# Mutations in a minibinder against a PaaI family thioesterase

The target is a PaaI family thioesterase from Bacillaceae.

Target sequence: MVKTTSFDWDHYISELVKDADKTFWGFLGCEMIELSQKQVVISLDVKDHHLNLLHILHGGVHASMLDNAMGLVTMAARPQESTVTTNLNIHFMSQIKKQHITVYADIIHESKTMLTTQGRIEDEHGKVCTIGTGSFRVIK

Starting binder sequence: MTEEEIRKEAEEQVRILREMRAEGDSKEKVLRALKMYMLIAHEEGEMTDDYRDRMGEAYEEIRA

In silico complex, binder last:
């Protein structure tokens, strides 16, 4: 049994997770399910603090989860660059109560300076409850 | 991916990171790119020993 690397990758990956947990990502409770250049899948266990006064998922959380997933897929597609959200369009079609939800995002179109994405939120039964599009600008 | 394909990908990623530094990108920006490459590789099960060695060397080079 021969070790061929001196770099502590377990520690490095752990530090990446800690950094994300300190941001809005971690505050929401996001979990990454799948990350590739083609698609991002993230999830959320919807709890009381995610709900509005009517006890359904806050519209801002729908938007935040879609922005997180769509933004992450732009970063996976363009690791050399950074992107920022310039537009979100969101259609809320079905209410979501406390449950586990899954969010999917992928790239529709990209140019040198802009990426256009789409995404959806599915409830725990696979029903599409929310859809959206996003525009992201490449920054230096 | 085969180990050969993963090795070629690692070589290309390291080349890109070095080009970013040579063109004046900050250490912080280049480390963010490295972090994203590694996160993708980790999630796709492509963190071979060779990949780890190459990216680890690049990491130390960038932060020095």
């Amino acid at each position: 049994m021969v070790k061929t690397t001196s770099f502590d990758w377990d520690h490095y990956i752990s530090e990446l997770v800690k950094d994300a947990d300190k941001t809005f990502w971690g505050f929401l409770g996001c979990e990454m399910i799948e990350l590739s250049q083609k698609q991002v899948v993230i999830s959320l266990d919807v709890k009381d603090h995610h709900l509005n006064l009517l006890h359904i998922l806050h519209g801002g959380v729908h938007a935040s989860m879609l922005d997180n997933a769509m933004g992450l897929v732009t970063m996976a597609a363009r690791p050399q660059e950074s992107t920022v959200t310039t537009n979100l369009n969101i259609h809320f079609m079905s209410q979501i109560k406390k449950q586990h939800i899954t969010v999917y995002a992928d790239i529709i179109h990209e140019s040198k300076t802009m990426l256009t994405t789409q995404g959806r939120i599915e409830d725990e039964h696979g029903k599409v409850c929310t859809i959206g599009t996003g525009s992201f600008r490449v920054i230096k | 991916m085969t180990e050969e394909e993963i090795r070629k990908e690692a070589e290309e990623q390291v080349r890109i990171l070095r080009e970013m530094r040579a063109e004046g990108d900050s250490k912080e920006k280049v480390l963010r790119a490295l972090k994203m490459y590694m996160l993708i590789a980790h999630e796709e099960g492509e963190m071979t020993d060779d990949y780890r060695d190459r990216m680890g060397e690049a990491y130390e080079e960038i932060r020095a």

All structures, gains, losses and neutral effects described here are computed estimates, not measurements.

1. R32E/L39F changes the binder's second helix, where Arg32 grazes target Ser82 and Leu39 rests against target Met32 and Leu35. The variant scores below the starting design, which remains the working design. The model cannot place it reliably, so the charge reversal, the bulkier ring or both could be responsible.

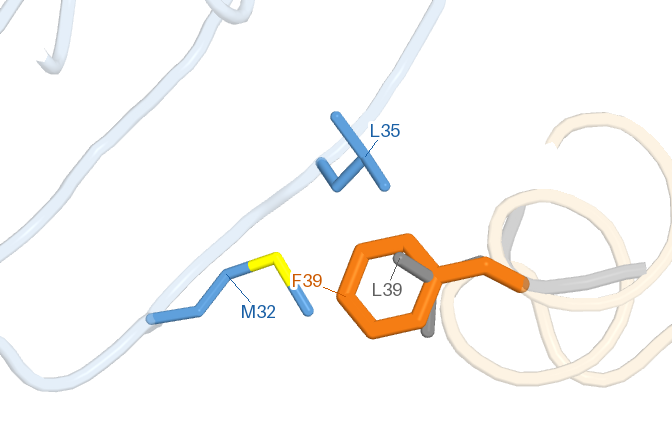
L39F near target Met32 and Leu35, with the variant overlaid on the earlier pose, the old side chain gray, the new one orange and target residues blue. Here and below, any dashes link polar atoms that lie close in one sampled model; some don't hold up in repeat predictions, and the text doesn't count them.

2. L39V/D53N shortens the same leucine and neutralizes binder Asp53, which has no stable target partner. Predicted affinity decreases, again without a dependable binding mode. Both variants that replace Leu39 lose ground, suggesting that leucine fits the nonpolar patch at target Met32 and Leu35, though neither isolates it.

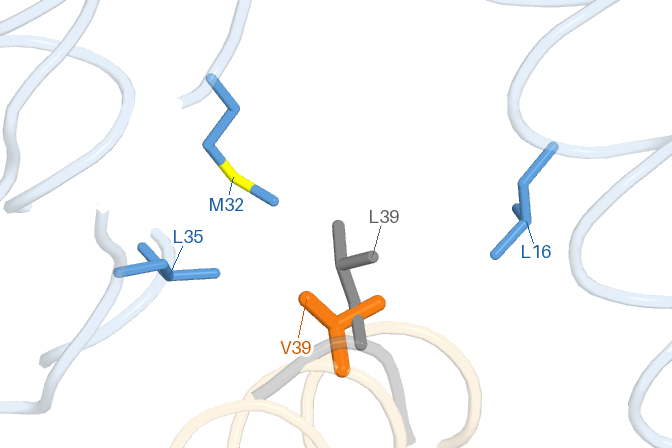
L39V beside target Leu16, Met32 and Leu35.

3. M20D/R52I replaces binder Met20, which lies against target Gln80, and Arg52, which has packing and a backbone hydrogen bond with target Trp9. Predicted binding is about the same, and neither mutation is kept. Asp20 hydrogen-bonds to Gln80 and Ile52 meets target Phe7, but binder His42 leaves target Ile13, and binder positions 52 and 55 leave Trp9. These changes may cancel out.

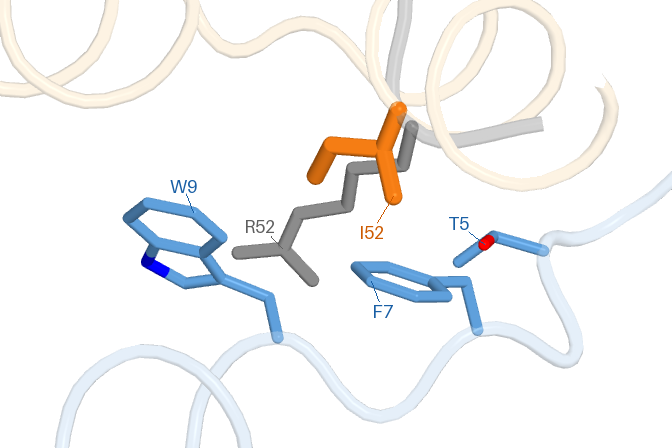
R52I with target Thr5, Phe7 and Trp9.

4. D49E/D53S alters two aspartates in the binder's third helix, neither in steady contact with the target. The variant scores level with the working design and is set aside. The new side chains also find no lasting partner, which may explain the neutral result, although binder Arg52 loses its backbone hydrogen bond to target Trp9.

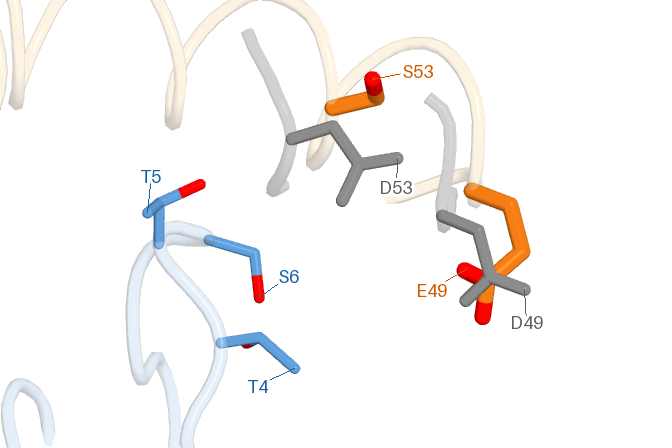
D49E/D53S near target Thr4, Thr5 and Ser6.

5. K35T/R52K changes binder Lys35, which lies across target Tyr12 and Leu16, and Arg52, a partner of target Trp9. The result is a large predicted gain, and this becomes the working design. Thr35 keeps the packing and adds a hydrogen bond to Tyr12, while Lys52 only brushes target Thr5. Binder His42 and Met55 lose touch with target Ile13 and Trp9, respectively. Threonine's methyl and hydroxyl plausibly suit a leucine and tyrosine surface better than a long, charged lysine, but the effects of the two mutations cannot be separated.

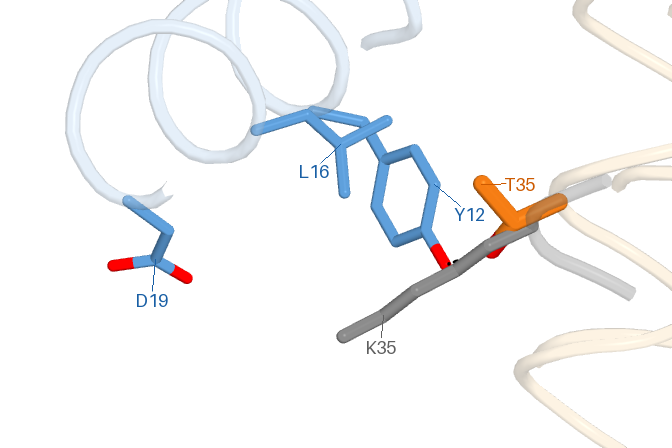
K35T with target Tyr12, Leu16 and Asp19.

6. Y37Q/E44W replaces binder Tyr37, which sits on target Pro79, and Glu44, which lightly touches target Ser36. By the model, the variant is far less likely to bind, and it is dropped. No reliable complex emerges. Aromatic rings pack well against proline, so losing the ring may be costly, though the bulky Trp44 could also interfere.

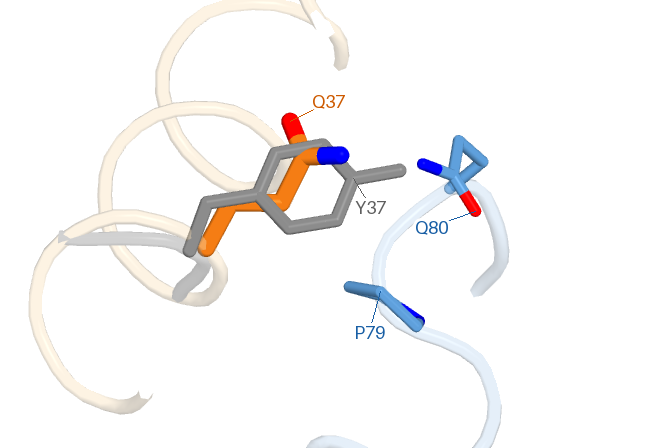
Y37Q beside target Pro79 and Gln80.

7. E23R reverses the charge of a residue in the binder's first helix that has no consistent target contact. Predicted affinity is essentially unchanged, so Glu23 stays. The arginine just reaches target Gln80, probably too marginal a contact to matter.

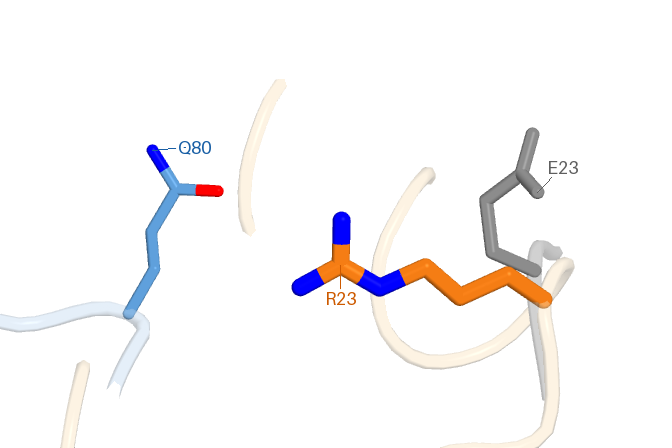
E23R near target Gln80.

8. D53N/Y59R changes binder Asp53, which now rests on target Thr5, and Tyr59, which lies against target Phe7 and Tyr12. The pair brings a large predicted loss and is not kept. The model finds no convincing placement. A charged arginine may be a poor match for this aromatic patch, but D53N could share the blame.

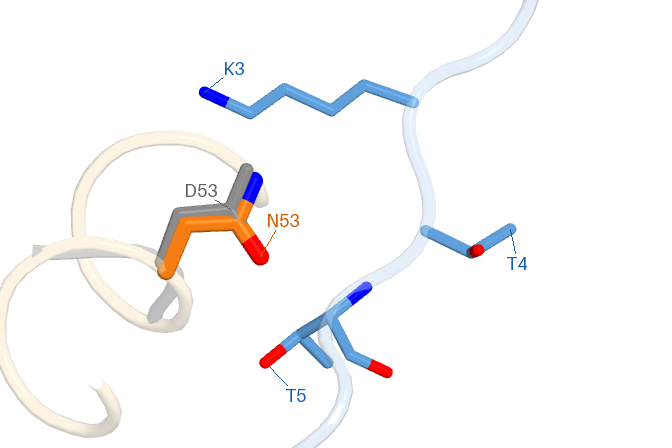
D53N near target Lys3, Thr4 and Thr5, with the variant overlaid on the earlier pose.

9. Y59V puts a small, branched side chain in place of the binder tyrosine facing target Phe7 and Tyr12. It is predicted to boost binding and joins the working design. Val59 retains both partners. Binder Met38 gains contact with target Tyr12 and Ile13, and Lys52 forms a backbone hydrogen bond to target Trp9, although binder Thr35 loses its packing against Tyr12. A compact nonpolar residue may let the neighboring parts of the binder settle more closely.

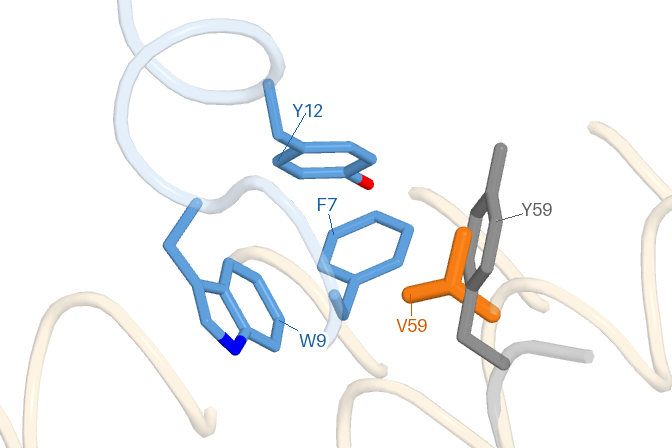
Y59V with target Phe7, Trp9 and Tyr12.

10. Y37V/E60K replaces binder Tyr37, over target Pro79, and Glu60, which touches target Phe7. The variant scores far below the working design and is discarded. Val37 still reaches Pro79, but Lys60 has no stable partner, and binder Met38 loses target Ile13. Either a smaller surface against the proline or the missing Phe7 contact could account for the drop.

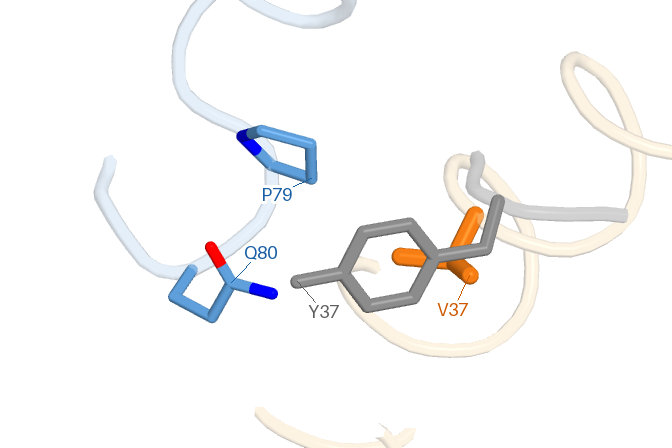
Y37V beside target Pro79 and Gln80.

11. R32A trims the binder arginine that grazes target Ser82. Predicted affinity decreases sharply, and Arg32 stays. Ala32 makes no steady contact. Elsewhere, binder Met38 trades target Tyr12 and Ile13 for Phe7, and Lys52 loses its hydrogen bond to target Trp9, while binder Thr35 and His42 gain packing against Tyr12 and Trp9, respectively. The arginine's own faint contact does not explain so large an effect.

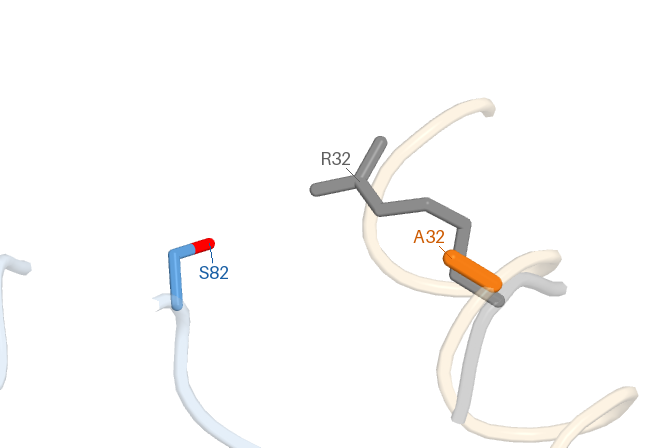
R32A near target Ser82.

12. R32G removes that side chain beside target Ser82 altogether. The variant scores about even with the working design and is not adopted. Gly32 has no lasting partner, and the other contacts hold. The arginine thus appears dispensable, and the loss with alanine remains unexplained.

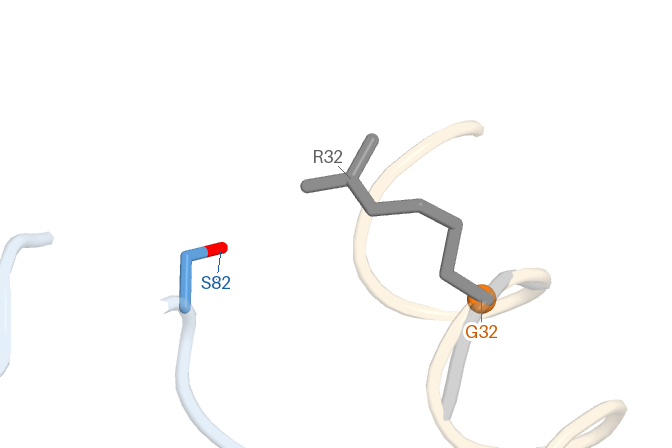
R32G near target Ser82.

13. E43S shortens a glutamate in the binder's second helix that leans on target Leu35. The model rates the variant more likely to bind, and it becomes the working design. Ser43 keeps that contact and adds a hydrogen bond to the Leu35 backbone. Its short hydroxyl side chain probably helps by pairing with the main chain while removing a charge from beside a nonpolar residue.

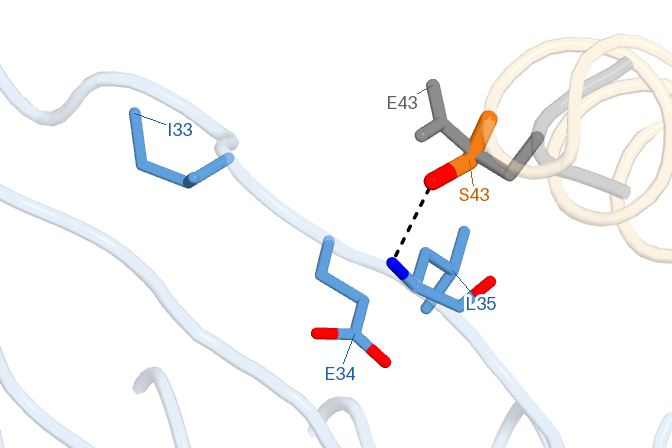
E43S with target Ile33, Glu34 and Leu35.

14. V59T swaps a methyl for a hydroxyl on the binder valine touching target Phe7 and Tyr12. A large predicted loss follows, so valine is retained. Thr59 keeps only Phe7, which binder Met38 now also touches, and binder Lys52 and Met55 both lose target Trp9. Since threonine and valine have similar shapes, added polarity is the likely cause.

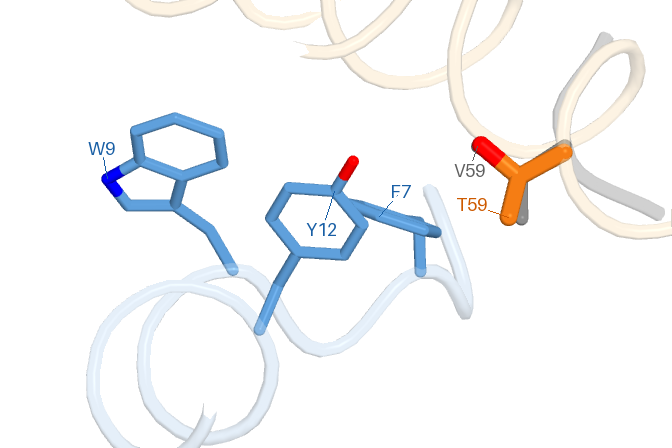
V59T with target Phe7, Trp9 and Tyr12.

15. G56R adds a long, charged side chain where binder Gly56 lies just within reach of target Phe7 and Trp9. It is predicted to diminish binding greatly and is left out. Arg56 packs against both rings, but binder Glu60 loses Phe7. Glycine may leave room that these rings need, so filling the space is no advantage.

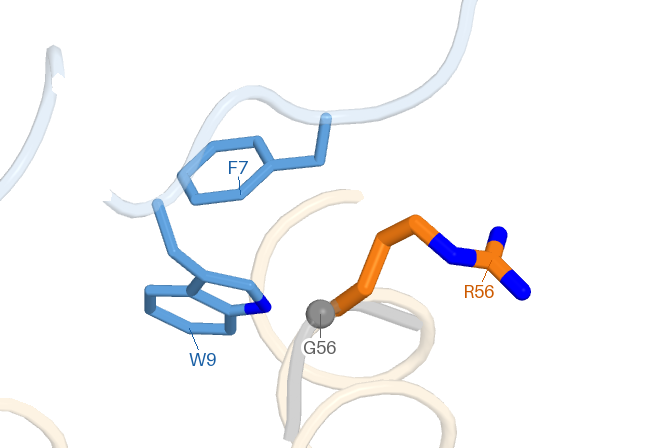
G56R beside target Phe7 and Trp9.

16. D49S/M55W changes binder Asp49, which has no stable partner, and Met55, which rests against target Trp9. The variant scores far below the working design and is dropped. Ser49 stays free and Trp55 still meets Trp9. Binder Leu39 gains target Leu16, and binder His42 and Met47 gain target Ile13, yet the hydrogen bonds from binder Thr35 to target Tyr12 and from Lys52 to Trp9 disappear. The large indole may shift the binder out of alignment, though it is not tested alone.

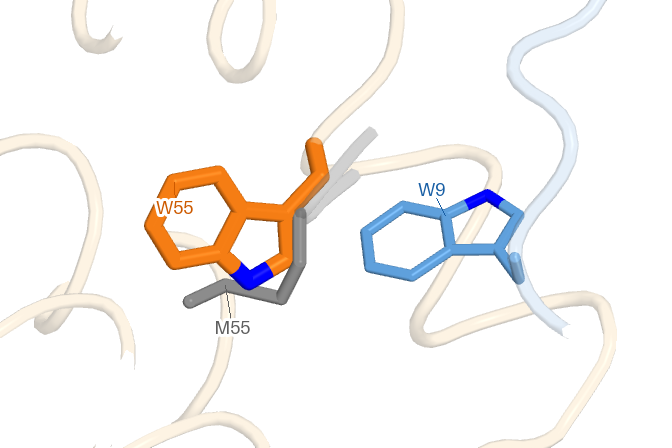
M55W beside target Trp9.

17. L34N places a polar amide at binder Leu34, which now only skims target Trp9. Predicted affinity decreases steeply, and leucine stays. Asn34 brushes target Tyr12, binder Tyr37 gains a hydrogen bond to target Gln80, and binder Lys52 loses its bond to Trp9. Asparagine is less favorable in helices than leucine, so the cost may lie partly in the binder's own structure.

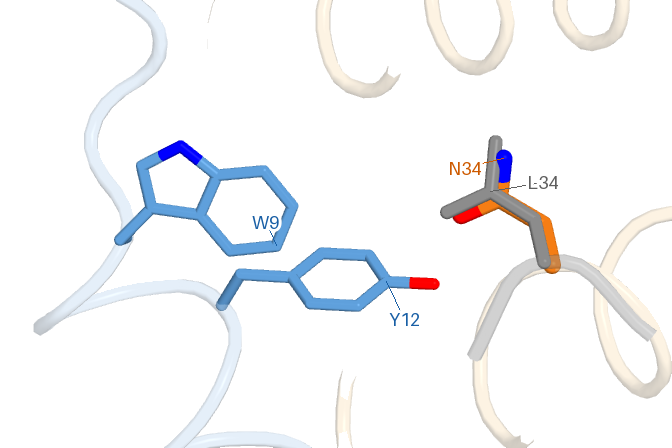
L34N with target Trp9 and Tyr12.

18. Y37W/H42L enlarges the binder ring on target Pro79 and replaces binder His42, which now has no steady contact. The variant scores above the working design, and both mutations are kept. Trp37 spans target Pro79 and Gln80, while Leu42 lightly touches target Ile13. The broader ring is a plausible source of the gain, but the nonpolar leucine may contribute too.

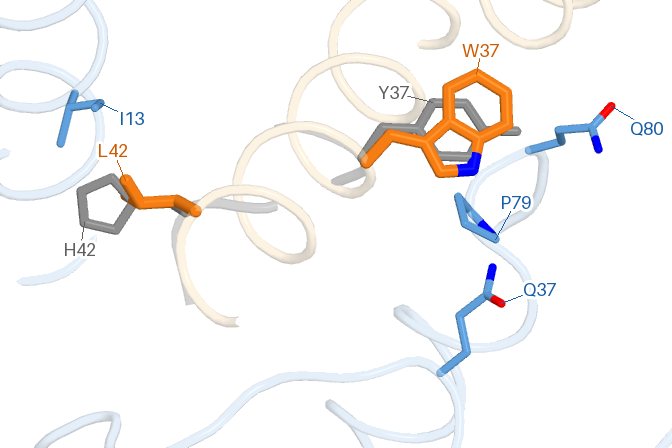
Y37W/H42L with target Ile13, Gln37, Pro79 and Gln80.

The best design overall is variant 18, carrying K35T/Y37W/H42L/E43S/R52K/Y59V. It scores far above the starting design, and its interface is predicted with confidence.

Final binder sequence: MTEEEIRKEAEEQVRILREMRAEGDSKEKVLRALTMWMLIALSEGEMTDDYKDRMGEAVEEIRA

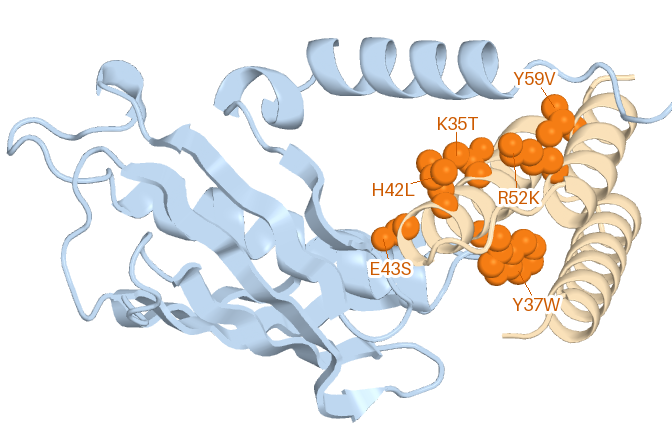
The whole final complex, with the target pale blue, the binder pale orange and side chains that differ from the start as orange spheres.

The predictions favor a binder that covers the target's Phe7, Trp9, Tyr12, Ile13 and Leu16 with modestly sized, mostly nonpolar side chains. Binder Met38, Met47 and Met55 gather around Trp9, with Lys52 adding a backbone hydrogen bond. Position 59 does best with a compact hydrophobic valine, and threonine at 35 offers both packing and a hydrogen bond to Tyr12. Nearby, binder Asp53, Glu60 and Arg63 meet target Thr5, Phe7 and Tyr12, respectively.

Across target Leu35, Ala76, Pro79 and Gln80, the predictions favor nonpolar packing from binder Ile16, Met20, Met36 and Ile40, and a small hydrogen-bonding residue at 43. Paired mutations also point, less firmly, to a broad aromatic ring at 37 and to keeping leucine at 39. The model disfavors polar replacements at binder positions 34 and 59, arginine at 56, alanine at 32 and possibly added bulk at 55.